Designing a minibinder for the nucleoside-triphosphatase C1orf57

The binder covers a surface of the nucleoside-triphosphatase C1orf57 formed mainly by two helices, one near each end of the target's sequence. Valine, leucine and proline side chains lie there among polar and charged ones. The binder is a 64-residue protein with two helices joined by a loop.

Target sequence: MARHVFLTGPPGVGKTTLIQKASEVLQSSGVPIDGFYTQEVRQGGRRIGFDVVTLSGARGPLSRVGSQPPPGKPECRVGQYVVDLASFEQLALPVLRNAGPSHGPGHSVCIIDEIGKMELFSQPFIQAVRQTLSTPGTVVLGTIPVPKGKPLALVEEIRNRPDVKVFSVTKENRNSLLPDIVTCVQSSRT

Starting binder sequence: DEKRRQLILNSIASMRRAARKIYRLMRMIRSGSGDLPELIRELKSAMEIYEVYRQILEKALAAQ

Computed backbone of the complex, before any changes:
């Protein structure tokens, strides 16, 4: 029986939209839910990076084109995007560390969108994800990238966990997966 | 079993909650109050939530 639910699929397929819809549906039934999403940032129609947005509404950069690393720090880069680890960690780590059993009945849900190359520069994030996945009373609903090139160790660890259900999102199925995702999360909470 | 029972009960409750929101939004649209494009967006969202739980309920009732 799955405890955690992850979506995978190519970039731009709609994983974040689907996770947001699932979050709305779960919240409508009173599920305690927290976490974060990543959202692209555009300027003049051009994508310049990504932000982390917590469910509580706090927001800050995950990455930007052309940013300079802090003096004396190595650059964390994915393609043309430079990762802002300090901003990411300040937003994401408290959310994950506060994940755990709510003071009410049933399991809480923790949204993690996404566990990918940018986020995995953070060793504290890797540790927090592993802890959250092992915490009784918490169901993770998250996203992971499709396998390509060198495998990302934590992503493959998650994919191979016996308590994880992975949904592969395609443009053909993205409009029909939502009930199955919600069912899986609700069943894992009880 | 307990998980199936809870899924049924939760789906029914969620559908009732969504239906109440749909009726509230329909009343606001009929009266002309509020921002119509936003009310339509909220109505579409509430209808989607209702349909998701309806499908979940249908599957749970049919399961063995």

At the start, binder helix 2 lies across target V25, P179 and V182, while helix 1 hydrogen-bonds to the backbone of target S28 and S187. All structures and outcomes here come from computational prediction, and none from an assay. Each variant makes replacements in the working design, meaning the best binder so far, and is compared with it.

1. Binder N10, in helix 1, only grazes target S29 and Q186. What does N10F do? Result: Predicted affinity rises sharply, and N10F enters the working design. The ring rests against target S29, V31 and Q186. Elsewhere, binder S14 gains a hydrogen bond to target S29, while binder Y53 loses one to Q186. The large nonpolar ring probably covers surface that asparagine leaves open.

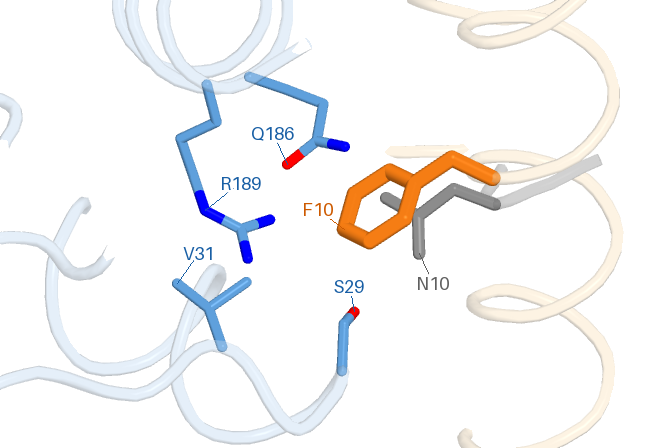
N10F beside target S29, V31, Q186 and R189, with the old side chain in gray, the new one in orange and target residues in blue. The close-ups each come from a single predicted structure, whose polar contacts are dashed; the text goes by what most predictions agree on, which may be fewer bonds.

2. Binder I49, in helix 2, packs against target V25 and S28. How does I49A fare? Result: It is computed to be strongly unfavorable, so I49 stays. Alanine scarcely reaches either target residue, which suggests that this design depends on nonpolar bulk over V25.

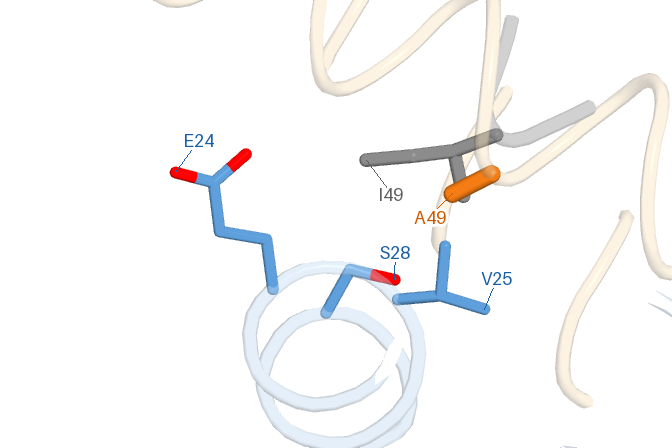
I49A with target E24, V25 and S28.

3. Binder S33 sits in the loop and has no lasting contact with the target. What follows from S33A? Result: Predicted affinity is essentially unchanged, and S33 is retained. Alanine does not engage the target either, the likely reason that removing the hydroxyl matters so little.

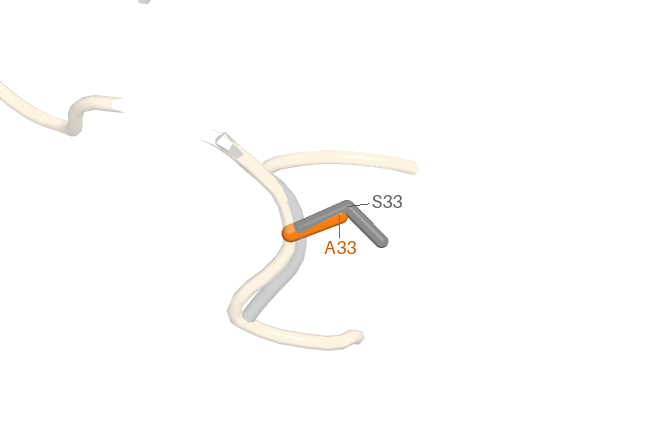
S33A, with no target residue near enough to draw.

4. Binder K3, early in helix 1, lies against target M1 and hydrogen-bonds to the backbone of S187 and T190. What is the effect of K3L? Result: Predicted affinity falls steeply, and K3 stays. Leucine touches target S187 but gives up M1 and the backbone bonds. Binder F10 also loses target V31, and binder Y53 trades its bond to the V25 backbone for one to Q186. A shorter, branched side chain may be unable to reach M1.

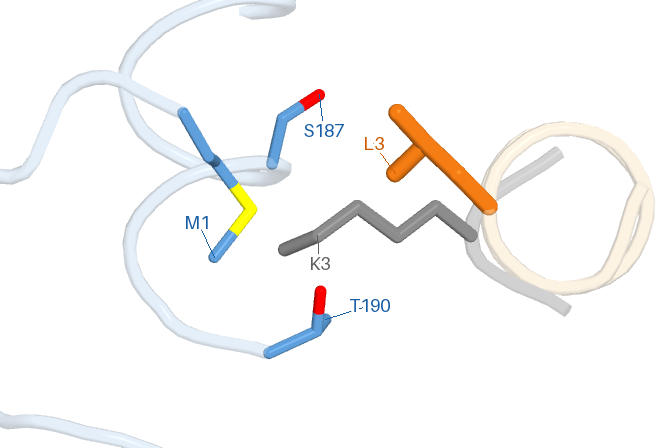
K3L with target M1, S187 and T190.

5. Binder I49 still covers target V25 and S28. What happens with I49D? Result: The variant is strongly disfavored by the calculation and is dropped. The binder cannot be placed reliably, so no new contacts can be read. Plausibly, a short, charged side chain is costly to strip of water beside nonpolar V25.

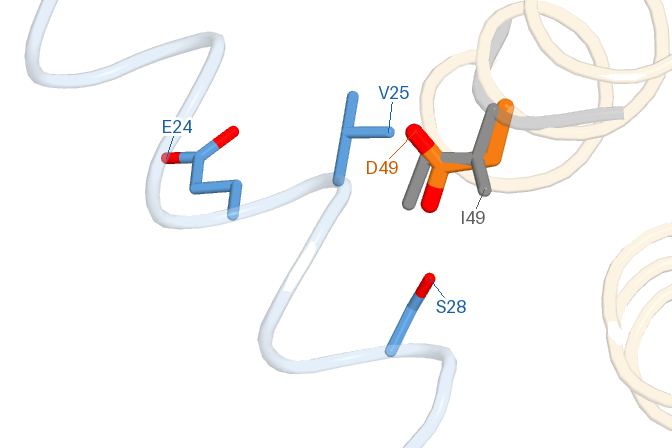
I49D laid onto the working design's pose, with target E24, V25 and S28.

6. Binder I56, in helix 2, rests on target P179 and V182. How does its isomer perform in I56L? Result: Predicted affinity falls greatly, and I56 remains. No dependable binding arrangement emerges. Since both side chains are nonpolar and equal in size, shape is the likely cause: isoleucine branches closer to the backbone and may fit this surface more snugly.

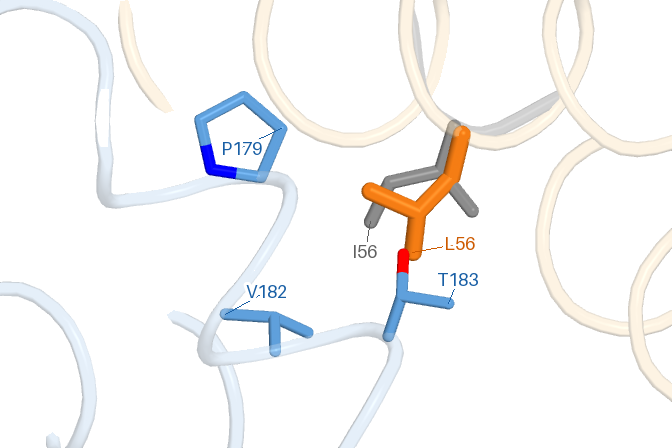
I56L with target P179, V182 and T183.

7. Binder R17, in helix 1, touches target S29 and bonds to its backbone. In helix 2, I49 covers target V25 and S28, I56 covers P179 and V182, and K59 forms a salt bridge with D180. What does R17E+I49K+I56L+K59Y do? Result: It is computed to be highly unfavorable, and nothing carries forward. The binder's position is uncertain. I56L is damaging alone and could suffice; placing a charge by V25 or removing the salt bridge may add to the loss.

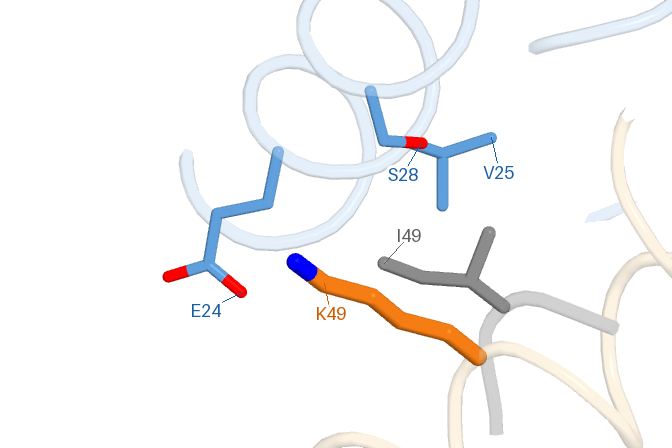
I49K with target E24, V25 and S28.

8. Binder Y23, in helix 1, makes no consistent target contact. What comes of Y23R? Result: The calculation shows no clear preference, so Y23 stays. Arginine also remains outside the interface, where its added charge apparently has little influence.

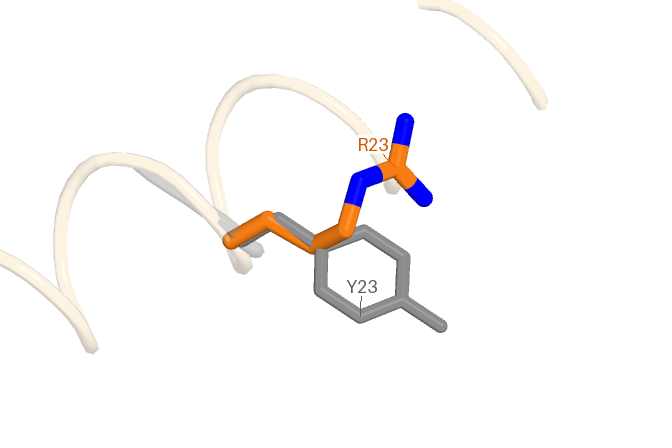
Y23R, with no target residue within drawing range.

9. Binder F10 lies against target S29, V31 and Q186. How does F10R compare? Result: Predicted affinity falls sharply, and F10 is kept. Arginine bonds to the backbone of target Q186, and binder Y53 regains its bond to Q186, but the ring's packing is gone and the new positive charge sits near target R189. Lost packing and repulsion probably outweigh the added hydrogen bonds.

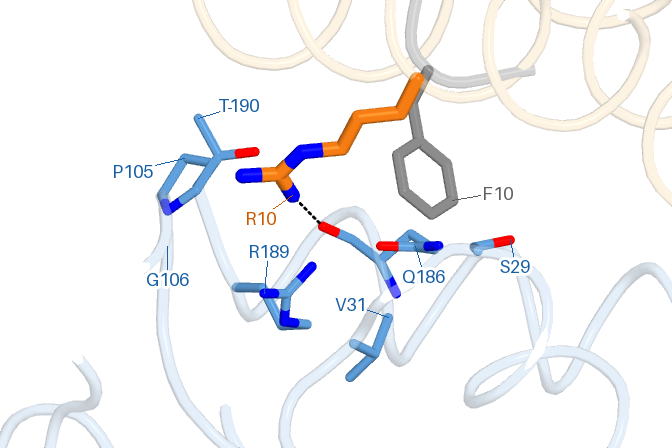
F10R with nearby target residues including S29, V31, Q186 and R189.

10. Binder Y53, in helix 2, contacts target V25 and V182 and hydrogen-bonds to S29 and the V25 backbone. What does Y53W bring? Result: It is favored by the calculation and joins the working design. Tryptophan keeps the valine contacts and the S29 bond but lacks the backbone bond. The contacts alone do not explain the gain, though the broader ring may bury the valines more fully.

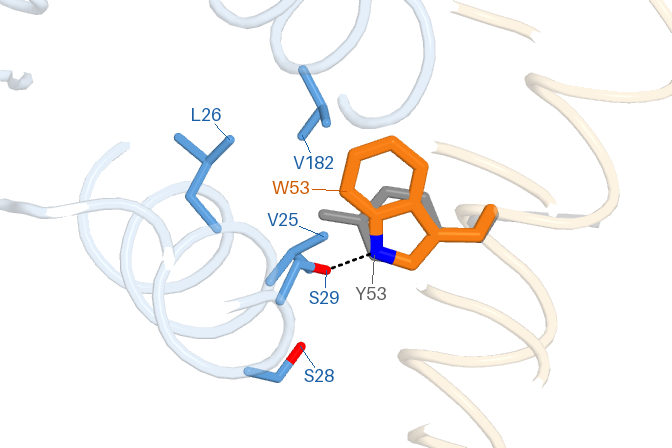
Y53W with target V25, L26, S28, S29 and V182.

11. Binder F10 meets target S29, V31 and Q186, whereas binder K21 and Y23 in helix 1 and E51 in helix 2 have no regular target partners. What is the outcome of F10N+K21R+Y23R+E51D? Result: It is strongly disfavored by the calculation and set aside. N10 merely brushes target Q186, and the other new residues stay out of contact. Binder L7 loses target Q186, and binder S14 and W53 lose their bonds to S29. New bonds from binder R17 and W53 to target S28, and a salt bridge from binder E48 to target K21, do not compensate. Given variant 1, removing the F10 ring is the likeliest cause.

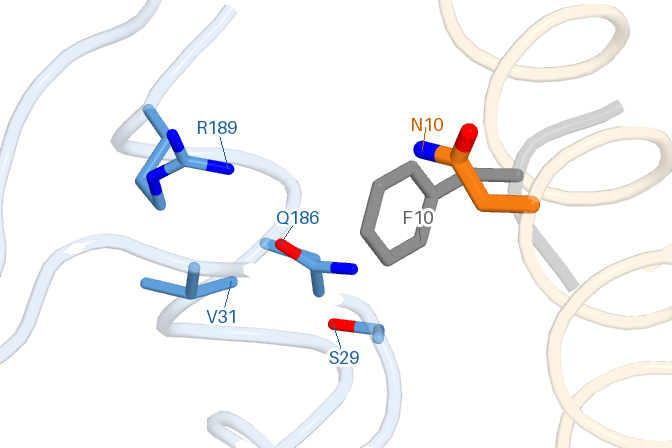
F10N with target S29, V31, Q186 and R189.

12. Binder S45, in helix 2, has no stable contact with the target. What does S45I do? Result: Predicted affinity stays about level, and the working design is unchanged. Isoleucine just skims target E24, presumably too lightly to matter on its own.

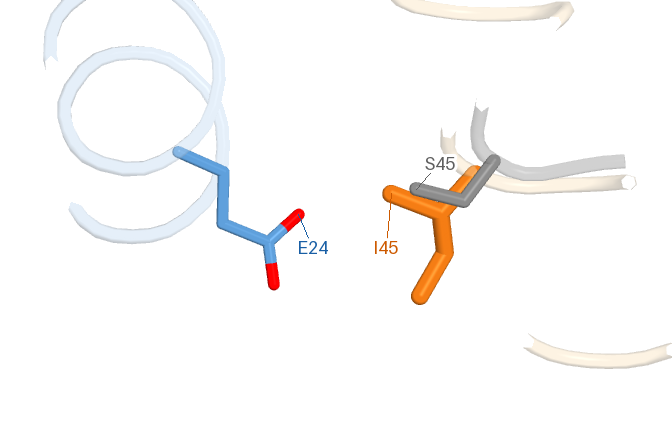
S45I with target E24.

13. Binder M26 in helix 1 and S45 and E48 in helix 2 lack persistent target contacts, while I49 covers target V25 and S28. How does M26R+S45I+E48L+I49A fare? Result: It is computed to be favorable, and all four replacements carry forward. L48 settles against target K21, V25 and L178, I45 against E24, and A49 against V25, while R26 stays clear. Binder V52 gains contact with target V182 and W53 with Q186, although R17 loses its bond to the S29 backbone. Since I49A is harmful alone, L48 may supply the nonpolar cover over V25 that alanine gives up, but no single replacement can be credited.

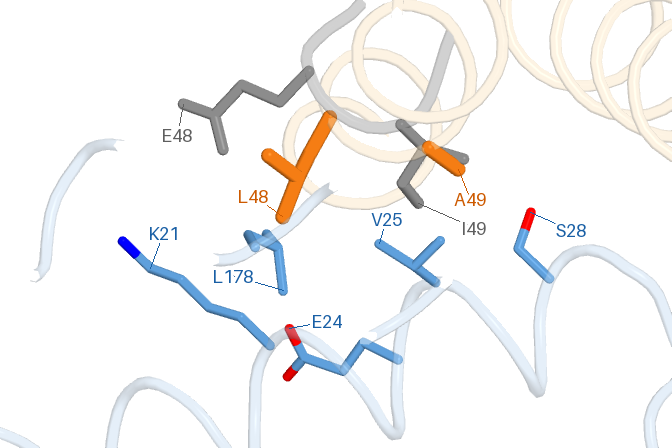
E48L+I49A with target K21, E24, V25, S28 and L178.

14. Binder K3 engages target M1, S187 and T190, R17 touches S29, I45 touches E24, and K59 pairs with D180. What happens with K3P+R17Q+I45L+K59H? Result: Predicted affinity falls a long way, and none is adopted. L45 still meets target E24, but P3 and H59 disengage, and Q17 only grazes S28 and S29. Binder L7 and A49 lose target Q186 and V25, respectively. Releasing both ends of the interface may explain the fall, though the individual effects cannot be separated.

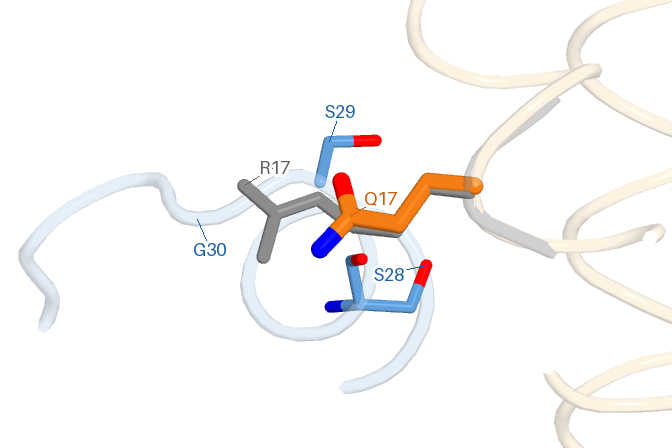
R17Q with target S28, S29 and G30.

15. Binder W53 now spans target V25, S29, V182 and Q186 and hydrogen-bonds to S29. What does W53Y do in this setting? Result: It is computed to be unfavorable, so W53 stays. Tyrosine keeps most of these contacts and adds a hydrogen bond to target Q186, but neither it nor binder L7 packs against that residue. Together with variant 10, this suggests that ring area counts for more here than an extra hydrogen bond.

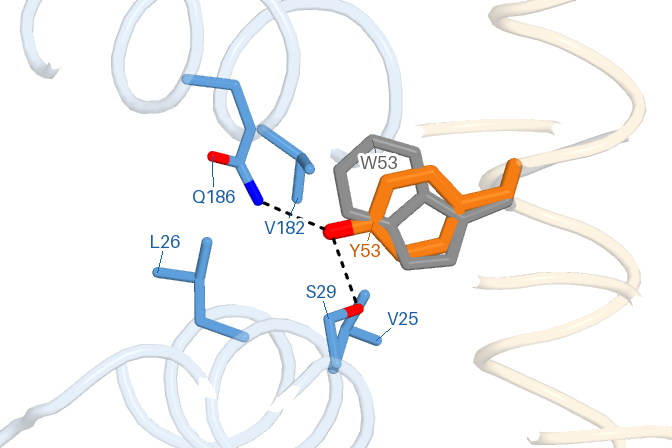
W53Y with target V25, L26, S29, V182 and Q186.

16. Binder K3 touches target M1 and bonds to the backbone of S187 and T190. How does K3M compare? Result: Predicted affinity is about the same, and K3 is retained. Methionine loses the hydrogen bonds but keeps the contact with target M1. As leucine loses both and fares far worse, a long, unbranched chain that reaches M1 appears more important than the charge.

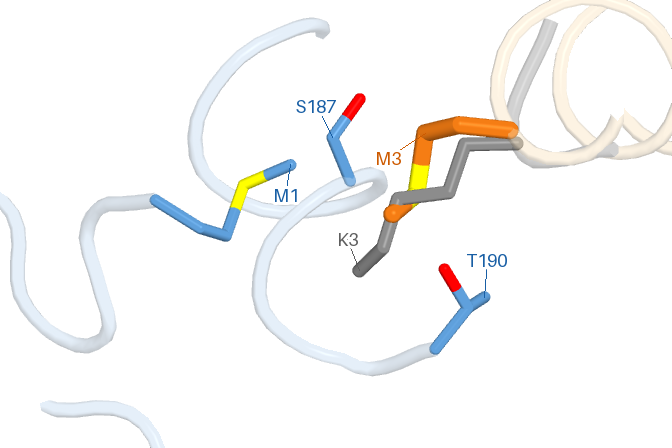
K3M with target M1, S187 and T190.

17. Along binder helix 2, I45 touches target E24, L48 meets K21, V25 and L178, A49 meets V25, and Q55 meets P179. What follows from I45V+L48Y+A49P+Q55Y? Result: The variant is heavily disfavored by the calculation and discarded. The tyrosines keep their predecessors' partners, but V45 loses contact, P49 shifts to target S28, and binder V52 comes away from target L178 and V182. Proline lacks the backbone NH that a helix uses for hydrogen bonding, so distortion of helix 2 is a plausible cause, although it is not isolated.

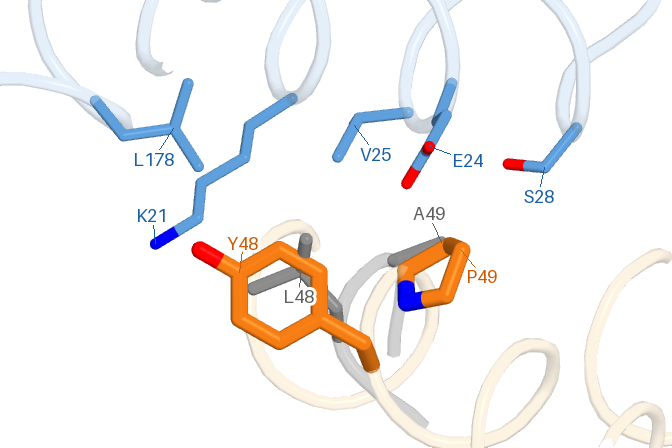
L48Y+A49P with target K21, E24, V25, S28 and L178.

18. Binder I45 rests against the acidic target residue E24. What is the effect of I45R? Result: Predicted affinity falls steeply, and I45 stays. The binder adopts a different pose, in which arginine has no salt bridge to E24 or any other lasting target contact. Serine and isoleucine perform alike in variant 12, so the long, charged side chain may itself be disruptive; the contacts do not show how.

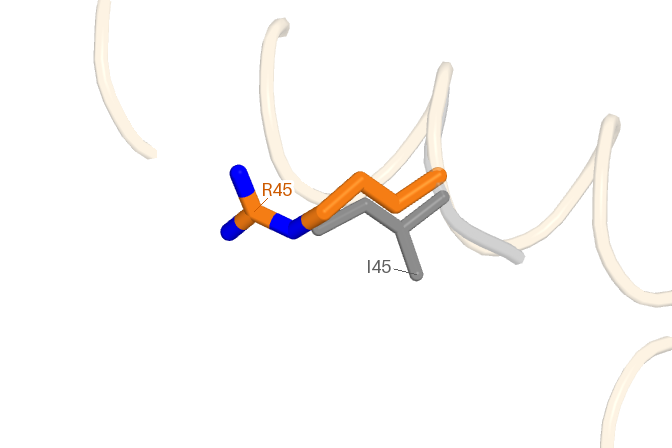
I45R, with the working design laid onto the variant's pose and no target residue near enough to draw.

The best design overall is variant 13, which carries N10F+M26R+S45I+E48L+I49A+Y53W. Its predicted affinity is far above that of the starting binder, and its interface is modelled with confidence.

Final binder sequence: DEKRRQLILFSIASMRRAARKIYRLRRMIRSGSGDLPELIRELKIAMLAYEVWRQILEKALAAQ

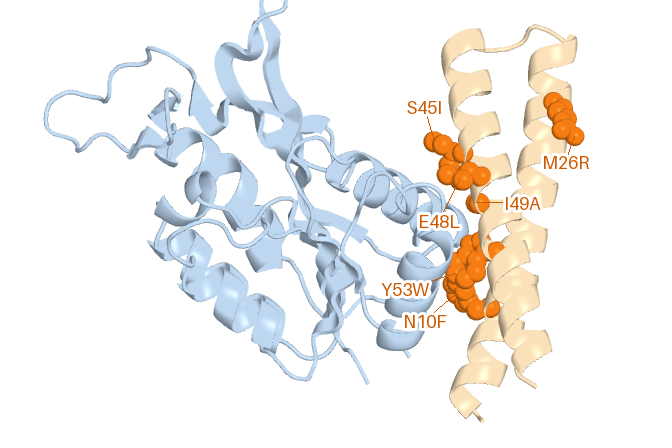
The whole final complex, with the target in pale blue, the binder in pale orange and side chains that differ from the start as orange spheres.

Against this target, the predictions favor a continuous nonpolar face on binder helix 2 over target V25, L178, P179 and V182. Binder L48, V52, W53 and I56 carry that face, with a broad aromatic ring preferred at 53 and isoleucine's particular shape at 56. Position 49 favors nonpolar bulk, and alanine succeeds there only in the combination that includes I45 and L48. At the edges, binder I45 meets target E24, Q55 meets P179, and K59 offers a positive charge to D180.

On binder helix 1, the predictions favor an aromatic ring at 10 against target S29 and Q186, and a long, unbranched side chain at 3 that reaches target M1. Binder Q6 and S14 add hydrogen bonds to target T190 and S29, while L7 and R17 rest on Q186 and S29. Binder positions 23 and 33 tolerate the replacements tried. The calculations argue against leucine at 3 or 56, arginine at 10 or 45, a charge or probably a proline at 49, and giving up broad packing for extra hydrogen bonds.